The target is a WYL domain-containing protein from Desmospora, possibly just one domain of it.

Target sequence: MIDETLRQAIRQEVPVQMIYLDQKGCITQRWVRVQSISRADILVYCLHKRAYRRFKRERVLAAALEDWSFSRCGMTGSTGMIGVD

Starting nanobody (VHH), numbered sequentially along the chain: QVQLQESGGGLVQAGGSLRLSCAAAGRTSSISIMGWFRQAPGKEREFVGTMLLSNGRTYYADSVKGRFIISRDNAKNTVYLQMNSLKPEDTAVYYCAAWMFYIGLGRIEEYWGQGTQVTVSS

The predicted pose of the binder on its target:
């Protein structure tokens, strides 16, 4: 599920909200653009820090895209995002 | 909306063991992570370990790895810290913490217990 979200973010060129556990035990939320996914790491551009960072895949606790199918602005039963099946 | 209650602290000799408990109450089904931190007098609070509740994966500080074990009882919404081979430098107030993250909302909620004293005598 996390890997699917990260790959979808690459394909759609959209930011990801990422929840990450650092080595000091800080649980952080970051907005990132995912550049690549390797076996152990992900390479991202951190939007707030304006810098490239490498994160351990095992320490990514959650990831989310903006999902317009859950919008409250009058969208119910939306056709969803074409191409995200 | 989450309350955390630590218990199990006390005085123990070096080399001994203690088990701390953290019982969660309130909106507990939304808790994503539970963990332990500690603070010795005059020092900053430091990370001890956490557990991701969805799959039971644990993460530990290097200073406690191999000596401390986090476990849980899902039926009681309780997380434990088994502390073995205790050293005087483990003396601290131990805090339980819980985090909820809401996918799609970009929010993290953080809750802390009151702390329980652990004293390790030489």
């Amino acid at each position: 599920m996390i890997d699917e979200t990260l790959r979808q973010a690459i394909r759609q060129e959209v930011p990801v909200q990422m929840i990450y556990l650092d080595q000091k035990g800080c649980i952080t939320q970051r907005w990132v653009r995912v550049q690549s996914i390797s076996r152990a790491d992900i390479l991202v551009y951190c939007l707030h820090k304006r810098a490239y960072r490498r994160f351990k895949r095992e320490r990514v606790l959650a990831a989310a895209l903006e999902d317009w199918s859950f919008s409250r602005c009058g969208m119910t039963g939306s056709t969803g995002m074409i191409g995200v099946d | 909306q989450v309350q955390l209650q630590e218990s199990g602290g006390g005085l123990v000799q070096a080399g001994g063991s203690l088990r701390l408990s953290c019982a969660a109450a309130g909106r507990t089904s939304s808790i994503s992570i539970m963990g332990w931190f500690r603070q010795a007098p005059g020092k900053e609070r430091e990370f001890v370990g956490t557990m991701l509740l969805s799959n039971g994966r644990t993460y530990y500080a290097d200073s406690v790895k191999g000596r401390f074990i986090i476990s849980r009882d899902n039926a009681k919404n309780t997380v434990y810290l088994q502390m073995n081979s205790l050293k005087p430098e483990d003396t601290a107030v131990y805090y339980c913490a819980a985090w909820m993250f809401y996918i799609g909302l970009g929010r993290i909620e953080e809750y802390w217990g009151q702390g329980t004293q652990v004293t390790v005598s030489s």

Every structure and binding outcome here is computed, and none has been measured.

R57Y with F101V versus the parent (the best design so far, here the starting nanobody): the predicted advantage goes to the parent. R57 in CDR2 only grazes target E58, while F101 in CDR3 rests against target I19 and A62. The mutant has no reliable pose to inspect. Valine may be too short to cover that nonpolar patch, though the tyrosine could share the blame.

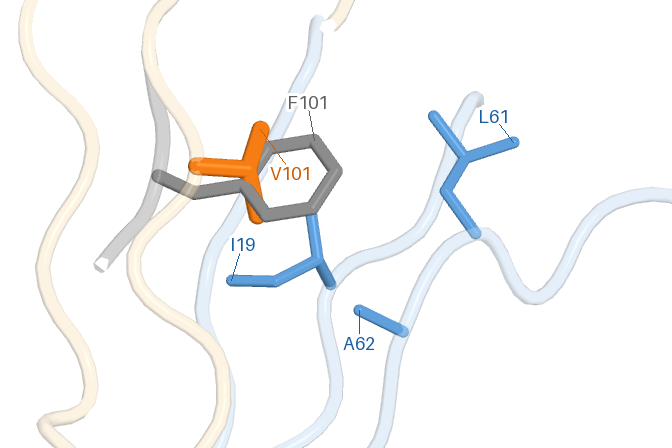
F101V laid onto the parent's pose near target I19, L61 and A62, with the old side chain gray, the new one orange and target residues blue. Throughout, dashed lines are the polar contacts of just the one model drawn; a bond that most other predictions lack is treated as absent in the text.

T50H with I108Y produces much looser predicted binding than the parent. T50 in CDR2 sits at the edge of target L21, and I108 in CDR3 packs against target I19, T28 and Q29. Both get bulkier, more polar rings, and no dependable pose emerges. Crowding at either site is plausible.

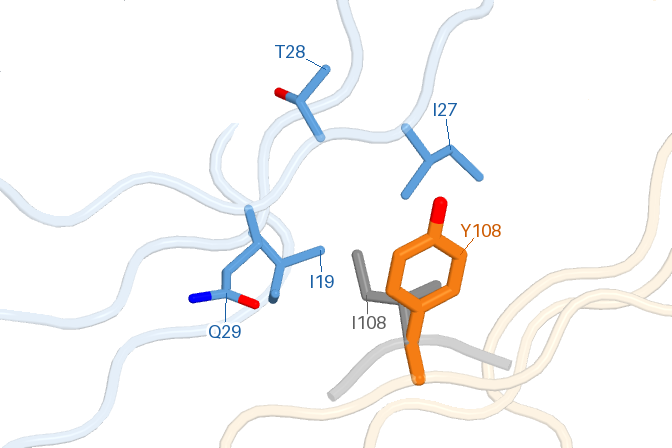
I108Y laid onto the parent's pose, with target I19, I27, T28 and Q29.

Predicted binding after W99P, F101Y and I108L is far worse than the parent's. All three are CDR3 contact residues, with W99 lying against target I27. The mutant's placement is uncertain, so I can only guess: proline removes a broad ring and restricts the loop's backbone, which looks more disruptive than adding a hydroxyl or swapping aliphatic isomers.

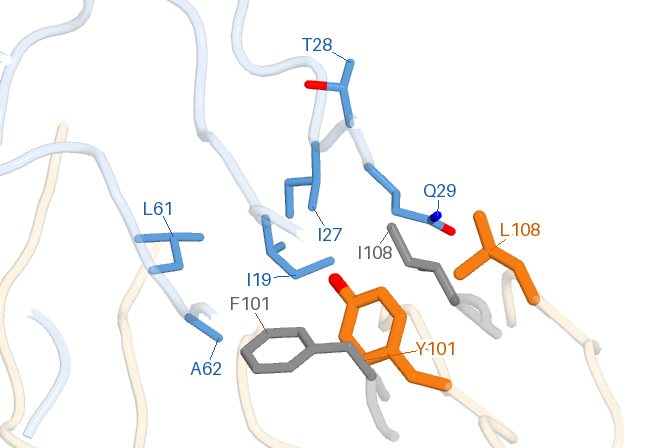
I108L and F101Y laid onto the parent's pose, with target I19, I27, T28, Q29, L61 and A62.

L105E with I108W versus the parent: a large predicted advantage for the parent. L105 in CDR3 has no lasting target contact to lose, whereas I108 does. Again there is no trustworthy pose. Tryptophan may not fit the space beside target I19, T28 and Q29, although the new charge could also unsettle the loop.

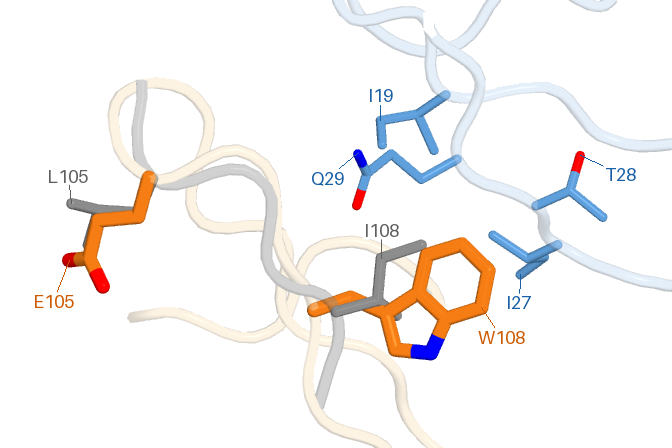
I108W and L105E laid onto the parent's pose, with target I19, I27, T28 and Q29.

S32N with I103F produces much tighter predicted binding than the parent. Position 32 in CDR1 makes no consistent contact either way. In CDR3, I103 only brushes target A64, but F103 spreads over target Q17, I19, A62, A63 and A64. Alanines leave room for a flat ring to lie close to the strand, so phenylalanine is the likely contributor, although it is not tested alone. Binder T50 also now packs against target L21, and the binder's R107 backbone hydrogen-bonds to target Q29. This mutant becomes the parent.

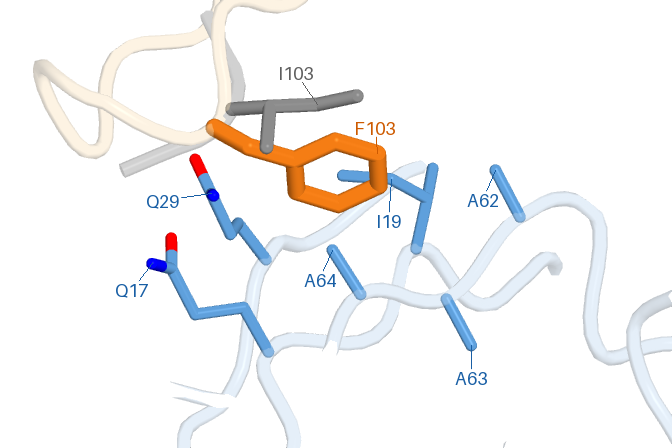
I103F beside target Q17, I19, Q29, A62, A63 and A64.

Modelled binding after F103Y and G106D is worse than the new parent's. Y103 leaves the patch that phenylalanine covers and contacts target G80 instead, perhaps because a hydroxyl is costly to bury there. Position 106 in CDR3 stays marginal, skimming target Q29 and W31. A new hydrogen bond from the binder's L105 backbone to target Q17 apparently does not compensate.

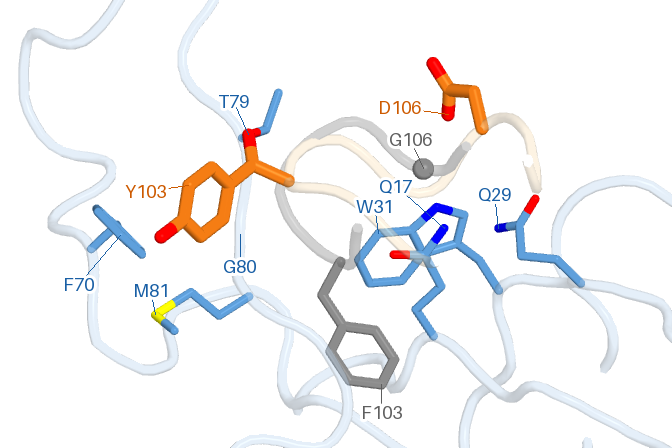
F103Y and G106D, with the old binder laid onto the new pose, near target Q17, Q29, W31 and G80.

T50E, G106A and R107K versus the parent: the parent is predicted to have the advantage. A106 gains packing against target W31, and K107 keeps the backbone hydrogen bond to Q29. E50, however, trades target L21 for G25. A carboxylate is a poor partner for leucine, which may explain the loss, though glycine's flexibility at 106 could matter too.

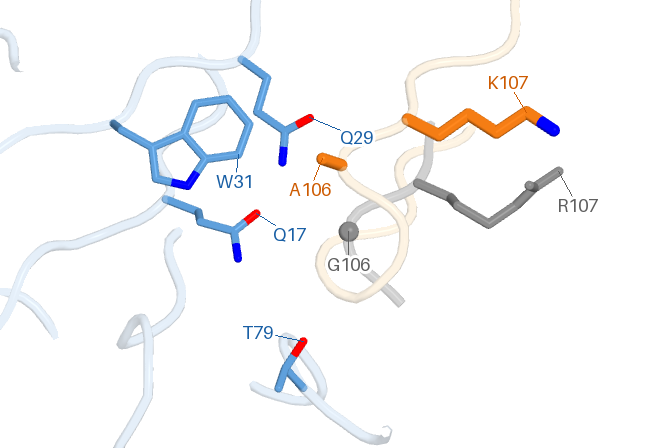
G106A and R107K near target Q17, Q29 and W31.

Y102L, G104D and I108L, all in CDR3, produce tighter predicted binding than the parent. Positions 102 and 104 go from faint contact, with target Q29 and G80 respectively, to nothing steady. L108 covers the same target residues as isoleucine: I19, I27, T28 and Q29. Some contacts even disappear, including the binder's R107 backbone bond to target Q29, so the contacts don't explain the gain. All three mutations carry forward in the new parent.

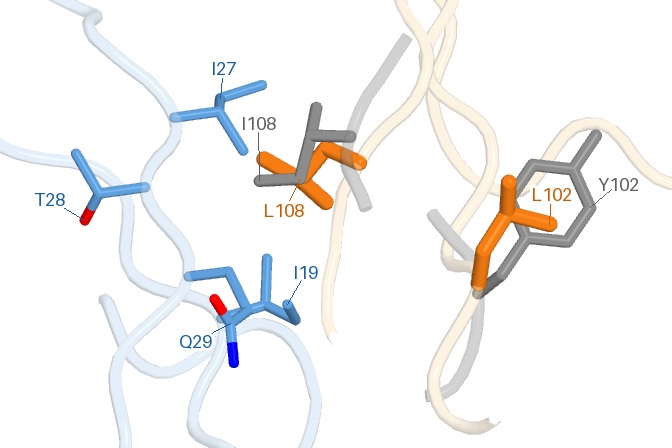
I108L and Y102L, with target I19, I27, T28 and Q29.

Predicted binding after T50L, F101W and G106S is worse than the parent's. L50 adds target I27 to L21, W101 retains I19 and A62, and S106 drifts out of contact. But the binder shifts. Its L105 reaches target Q17, M18 and I19, while its I33 in CDR1 loses target I27 and L61, and F103 loses a backbone hydrogen bond that it makes to target Q17 in the parent. The larger side chains may be pushing their neighbors out of place.

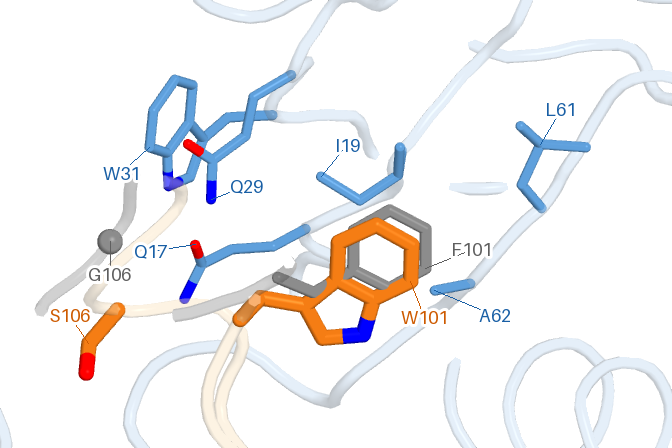
F101W and G106S near target Q17, I19, Q29, W31, L61 and A62.

I33M with F103G versus the parent: a large predicted advantage for the parent. M33 keeps target I27 and L61, but G103 gives up both the ring's packing and the backbone bond to Q17. The pose moves, and framework F47 comes off target K24 and G25. Despite new backbone bonds to target Q29, the binder seems to have lost an anchor.

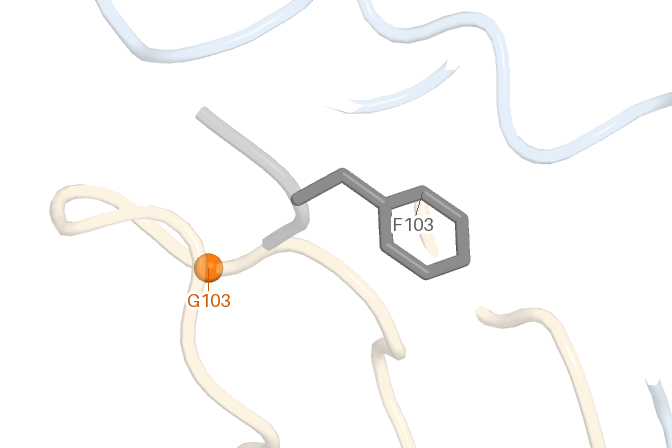
F103G, with the old binder laid onto the new pose and no target residue near enough to draw.

I33M, F103G and L108I together produce looser predicted binding than the parent. G103 is again detached and the pose again shifts, while I108 holds target I19, I27 and T28 but not Q29. The only difference from the previous mutant is isoleucine at 108, and the loss is smaller, so leucine is not always the favored isomer.

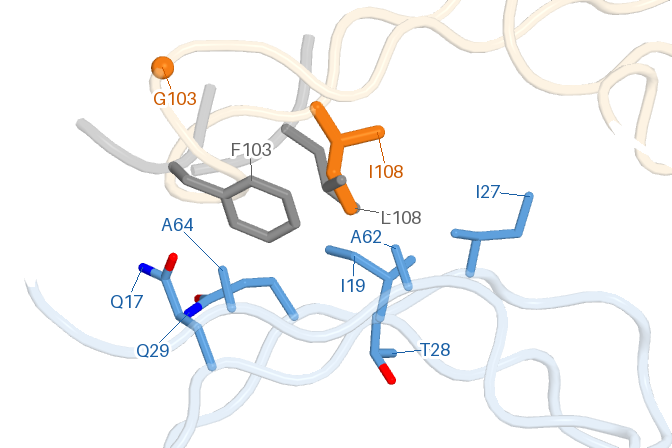
L108I and F103G, with target Q17, I19, I27, T28, Q29, A62 and A64.

Modelled binding after I33V and L52R is worse than the parent's. The shorter V33 keeps target I27 but loses L61. In CDR2, L52 only grazes target L61, and arginine hydrogen-bonds to that residue's backbone. Meanwhile, binder R57, Y59 and L108 lose packing against target E58, R59 and I19, respectively. The new bond may not pay for bringing a charge up to a nonpolar surface.

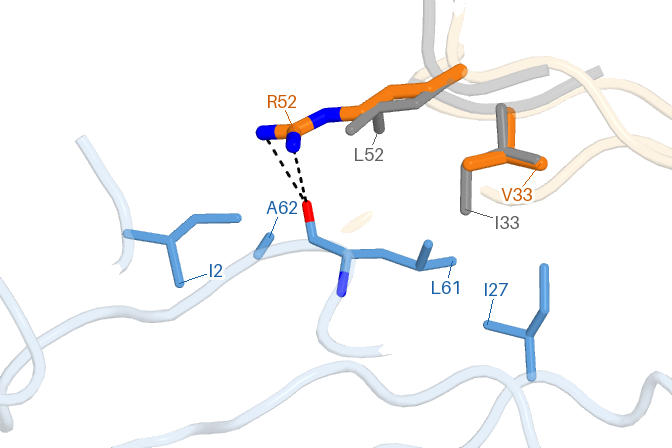
L52R and I33V near target I2, I27, L61 and A62.

W99K with F103G versus the parent: the prediction favors the parent by a wide margin. This removes two rings, one from target I27 and one from the patch around A62 and A64. The earlier F103G mutants can still be placed with some confidence and this one cannot, which hints that lysine is a poor substitute for W99.

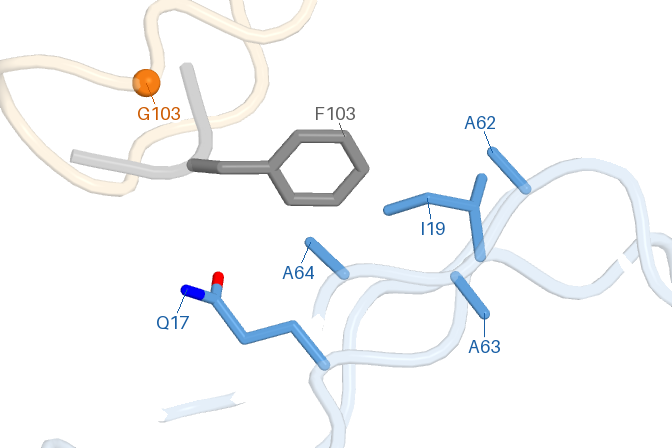
F103G laid onto the parent's pose, with target Q17, I19, A62, A63 and A64.

Y59R with L105S produces much looser predicted binding than the parent. The binder's Y59 in CDR2 packs against target L21, R59 and L61 and hydrogen-bonds to the E58 backbone. Arginine keeps that bond and L61, but loses the other two. Since position 105 has no steady contact before or after, I suspect the missing ring, and perhaps repulsion from the target's own R59.

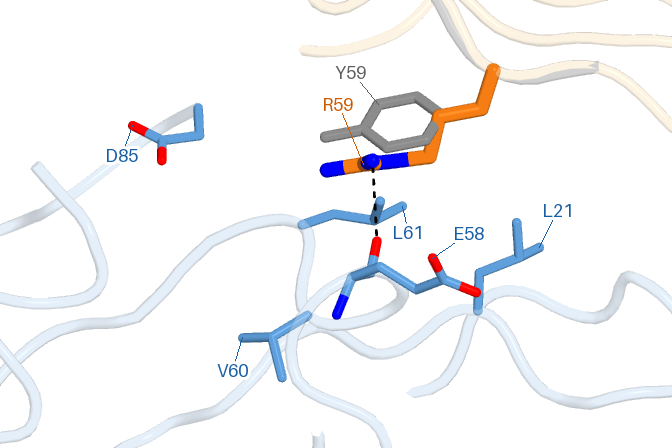
Y59R, with the old binder laid onto the new pose, near target L21, E58, V60 and L61.

Predicted binding after R57N and L108Y is far worse than the parent's. In this parent R57 lies against target E58, a suitable charge pairing that asparagine cannot provide. No reliable pose is found, as with the earlier tyrosine at 108, so a poor fit over target I19 and I27 through Q29 is also a candidate.

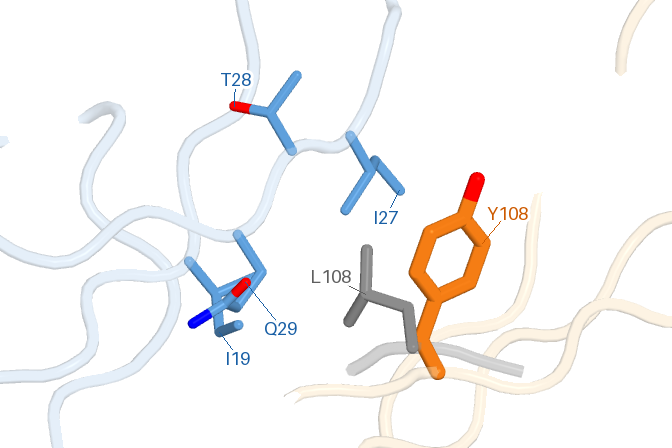
L108Y laid onto the parent's pose, with target I19, I27, T28 and Q29.

Y59W with L108F versus the parent: the predicted advantage stays with the parent. W59 keeps target L21, L61 and the E58 backbone bond but loses target R59, and binder F47 slips off target K24. F108 keeps all of leucine's partners, so a ring can be accommodated there. The extra bulk at one or both sites may simply fit less well.

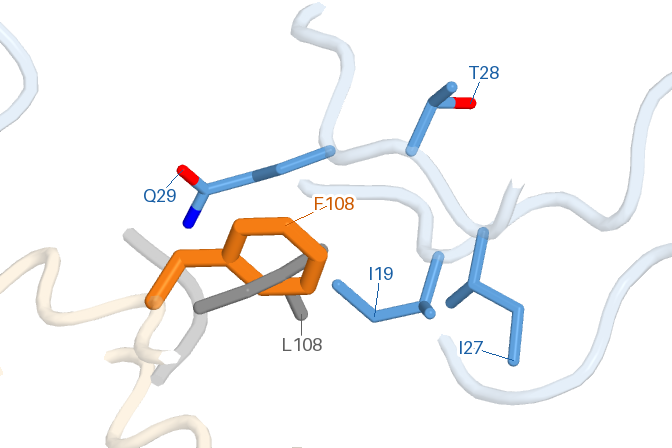
L108F against target I19, I27, T28 and Q29.

I33F, F103I and L108Y produce much looser predicted binding than the parent. Position 103 reverts to the isoleucine that hardly reached the target in the starting design, while rings replace two aliphatic side chains that both contact target I27. With no dependable pose, lost coverage and crowding cannot be told apart.

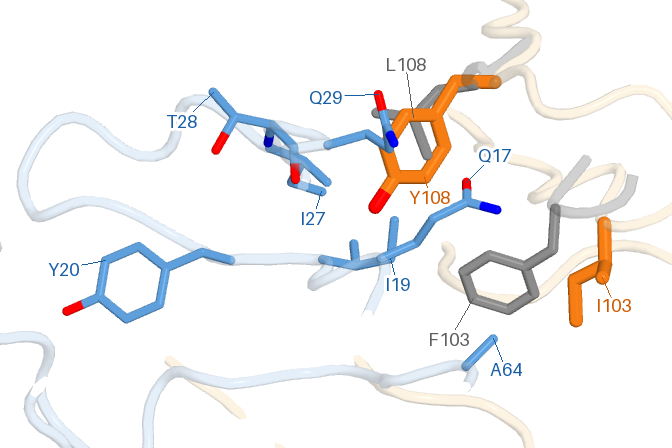
F103I and L108Y laid onto the parent's pose, with target Q17, I19, I27, T28, Q29 and A64.

Modelled binding after T50M and F103Q is far worse than the parent's. M50 reaches target I27 as well as L21, but polar Q103 abandons the alanine-rich patch for target W68. The binder shifts, and its I33, Y59 and L108 lose target I27, L61 and I19, respectively. Glutamine probably cannot replace the ring, though leucine at 50 also came with a shift.

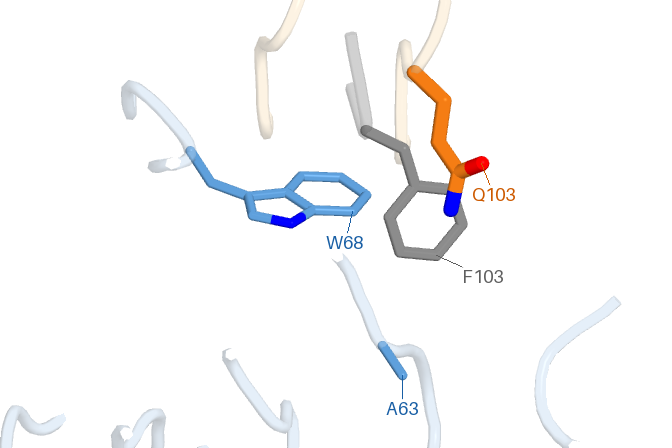
F103Q, with the old binder laid onto the new pose, near target A63 and W68.

I33V with M100I versus the parent: the predicted advantage goes to the mutant. V33 again keeps target I27 and lets go of L61, but this time binder L52 and F101 both pack against L61. Position 100 in CDR3 has no steady contact either way, so any effect is presumably through loop shape. Since I33V loses when paired with L52R, valine may only work if nonpolar neighbors take over L61. Both mutations are kept.

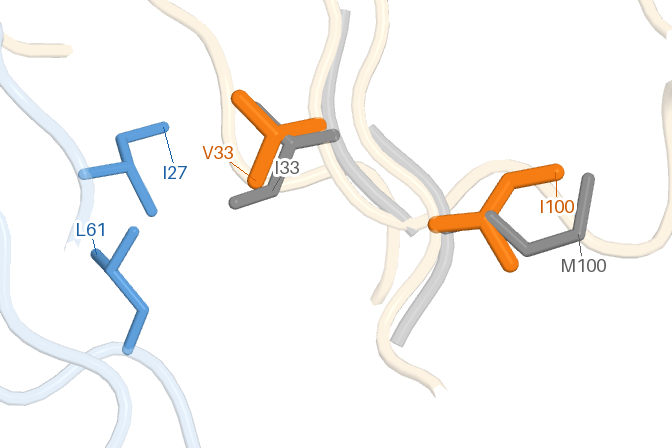
I33V and M100I, with target I27 and L61.

That mutant is the best design overall, confidently placed and predicted to bind far better than the start. It carries S32N, I33V, M100I, Y102L, I103F, G104D and I108L.

Final sequence: QVQLQESGGGLVQAGGSLRLSCAAAGRTSSINVMGWFRQAPGKEREFVGTMLLSNGRTYYADSVKGRFIISRDNAKNTVYLQMNSLKPEDTAVYYCAAWIFLFDLGRLEEYWGQGTQVTVSS

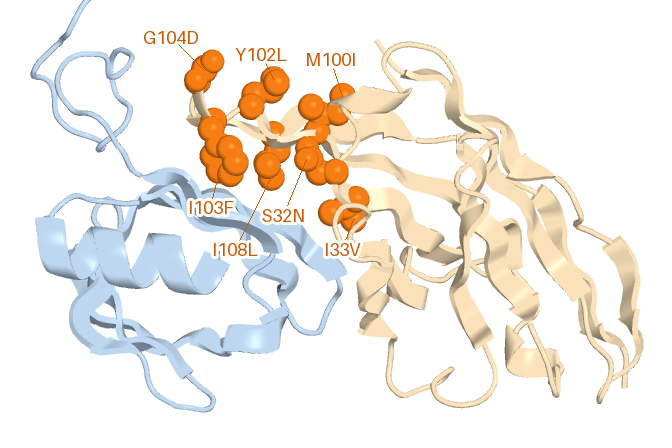
The final complex, with the target pale blue, the binder pale orange and side chains that differ from the start as orange spheres.

For this target, the predictions favor nonpolar cover for the strand surface formed by I19, L21, I27 and L61 through A64. The clearest preference is for phenylalanine at binder position 103, lying over target I19 and the alanines with its backbone bonded to Q17. Every mutant replacing it, whether with tyrosine, glycine, isoleucine or glutamine, is predicted to bind less well.

Around that ring, the models favor binder F101 on target I19, L61 and A62, W99 and a compact aliphatic residue at 33 on target I27, and L52 on target L61. Binder Y59 supplies both packing and a hydrogen bond to the target's E58 backbone, while framework F37 and F47 cover target G25, with F47 also reaching K24. Binder position 108 suits leucine or isoleucine against target I19 and I27 through Q29.

The predictions argue against aromatics at binder position 108, especially tyrosine and tryptophan, against larger residues at 50, and against charges at 52, 59 or 99. Every mutant combines mutations, so these are trends, and an added contact is worth judging by what its neighbors lose.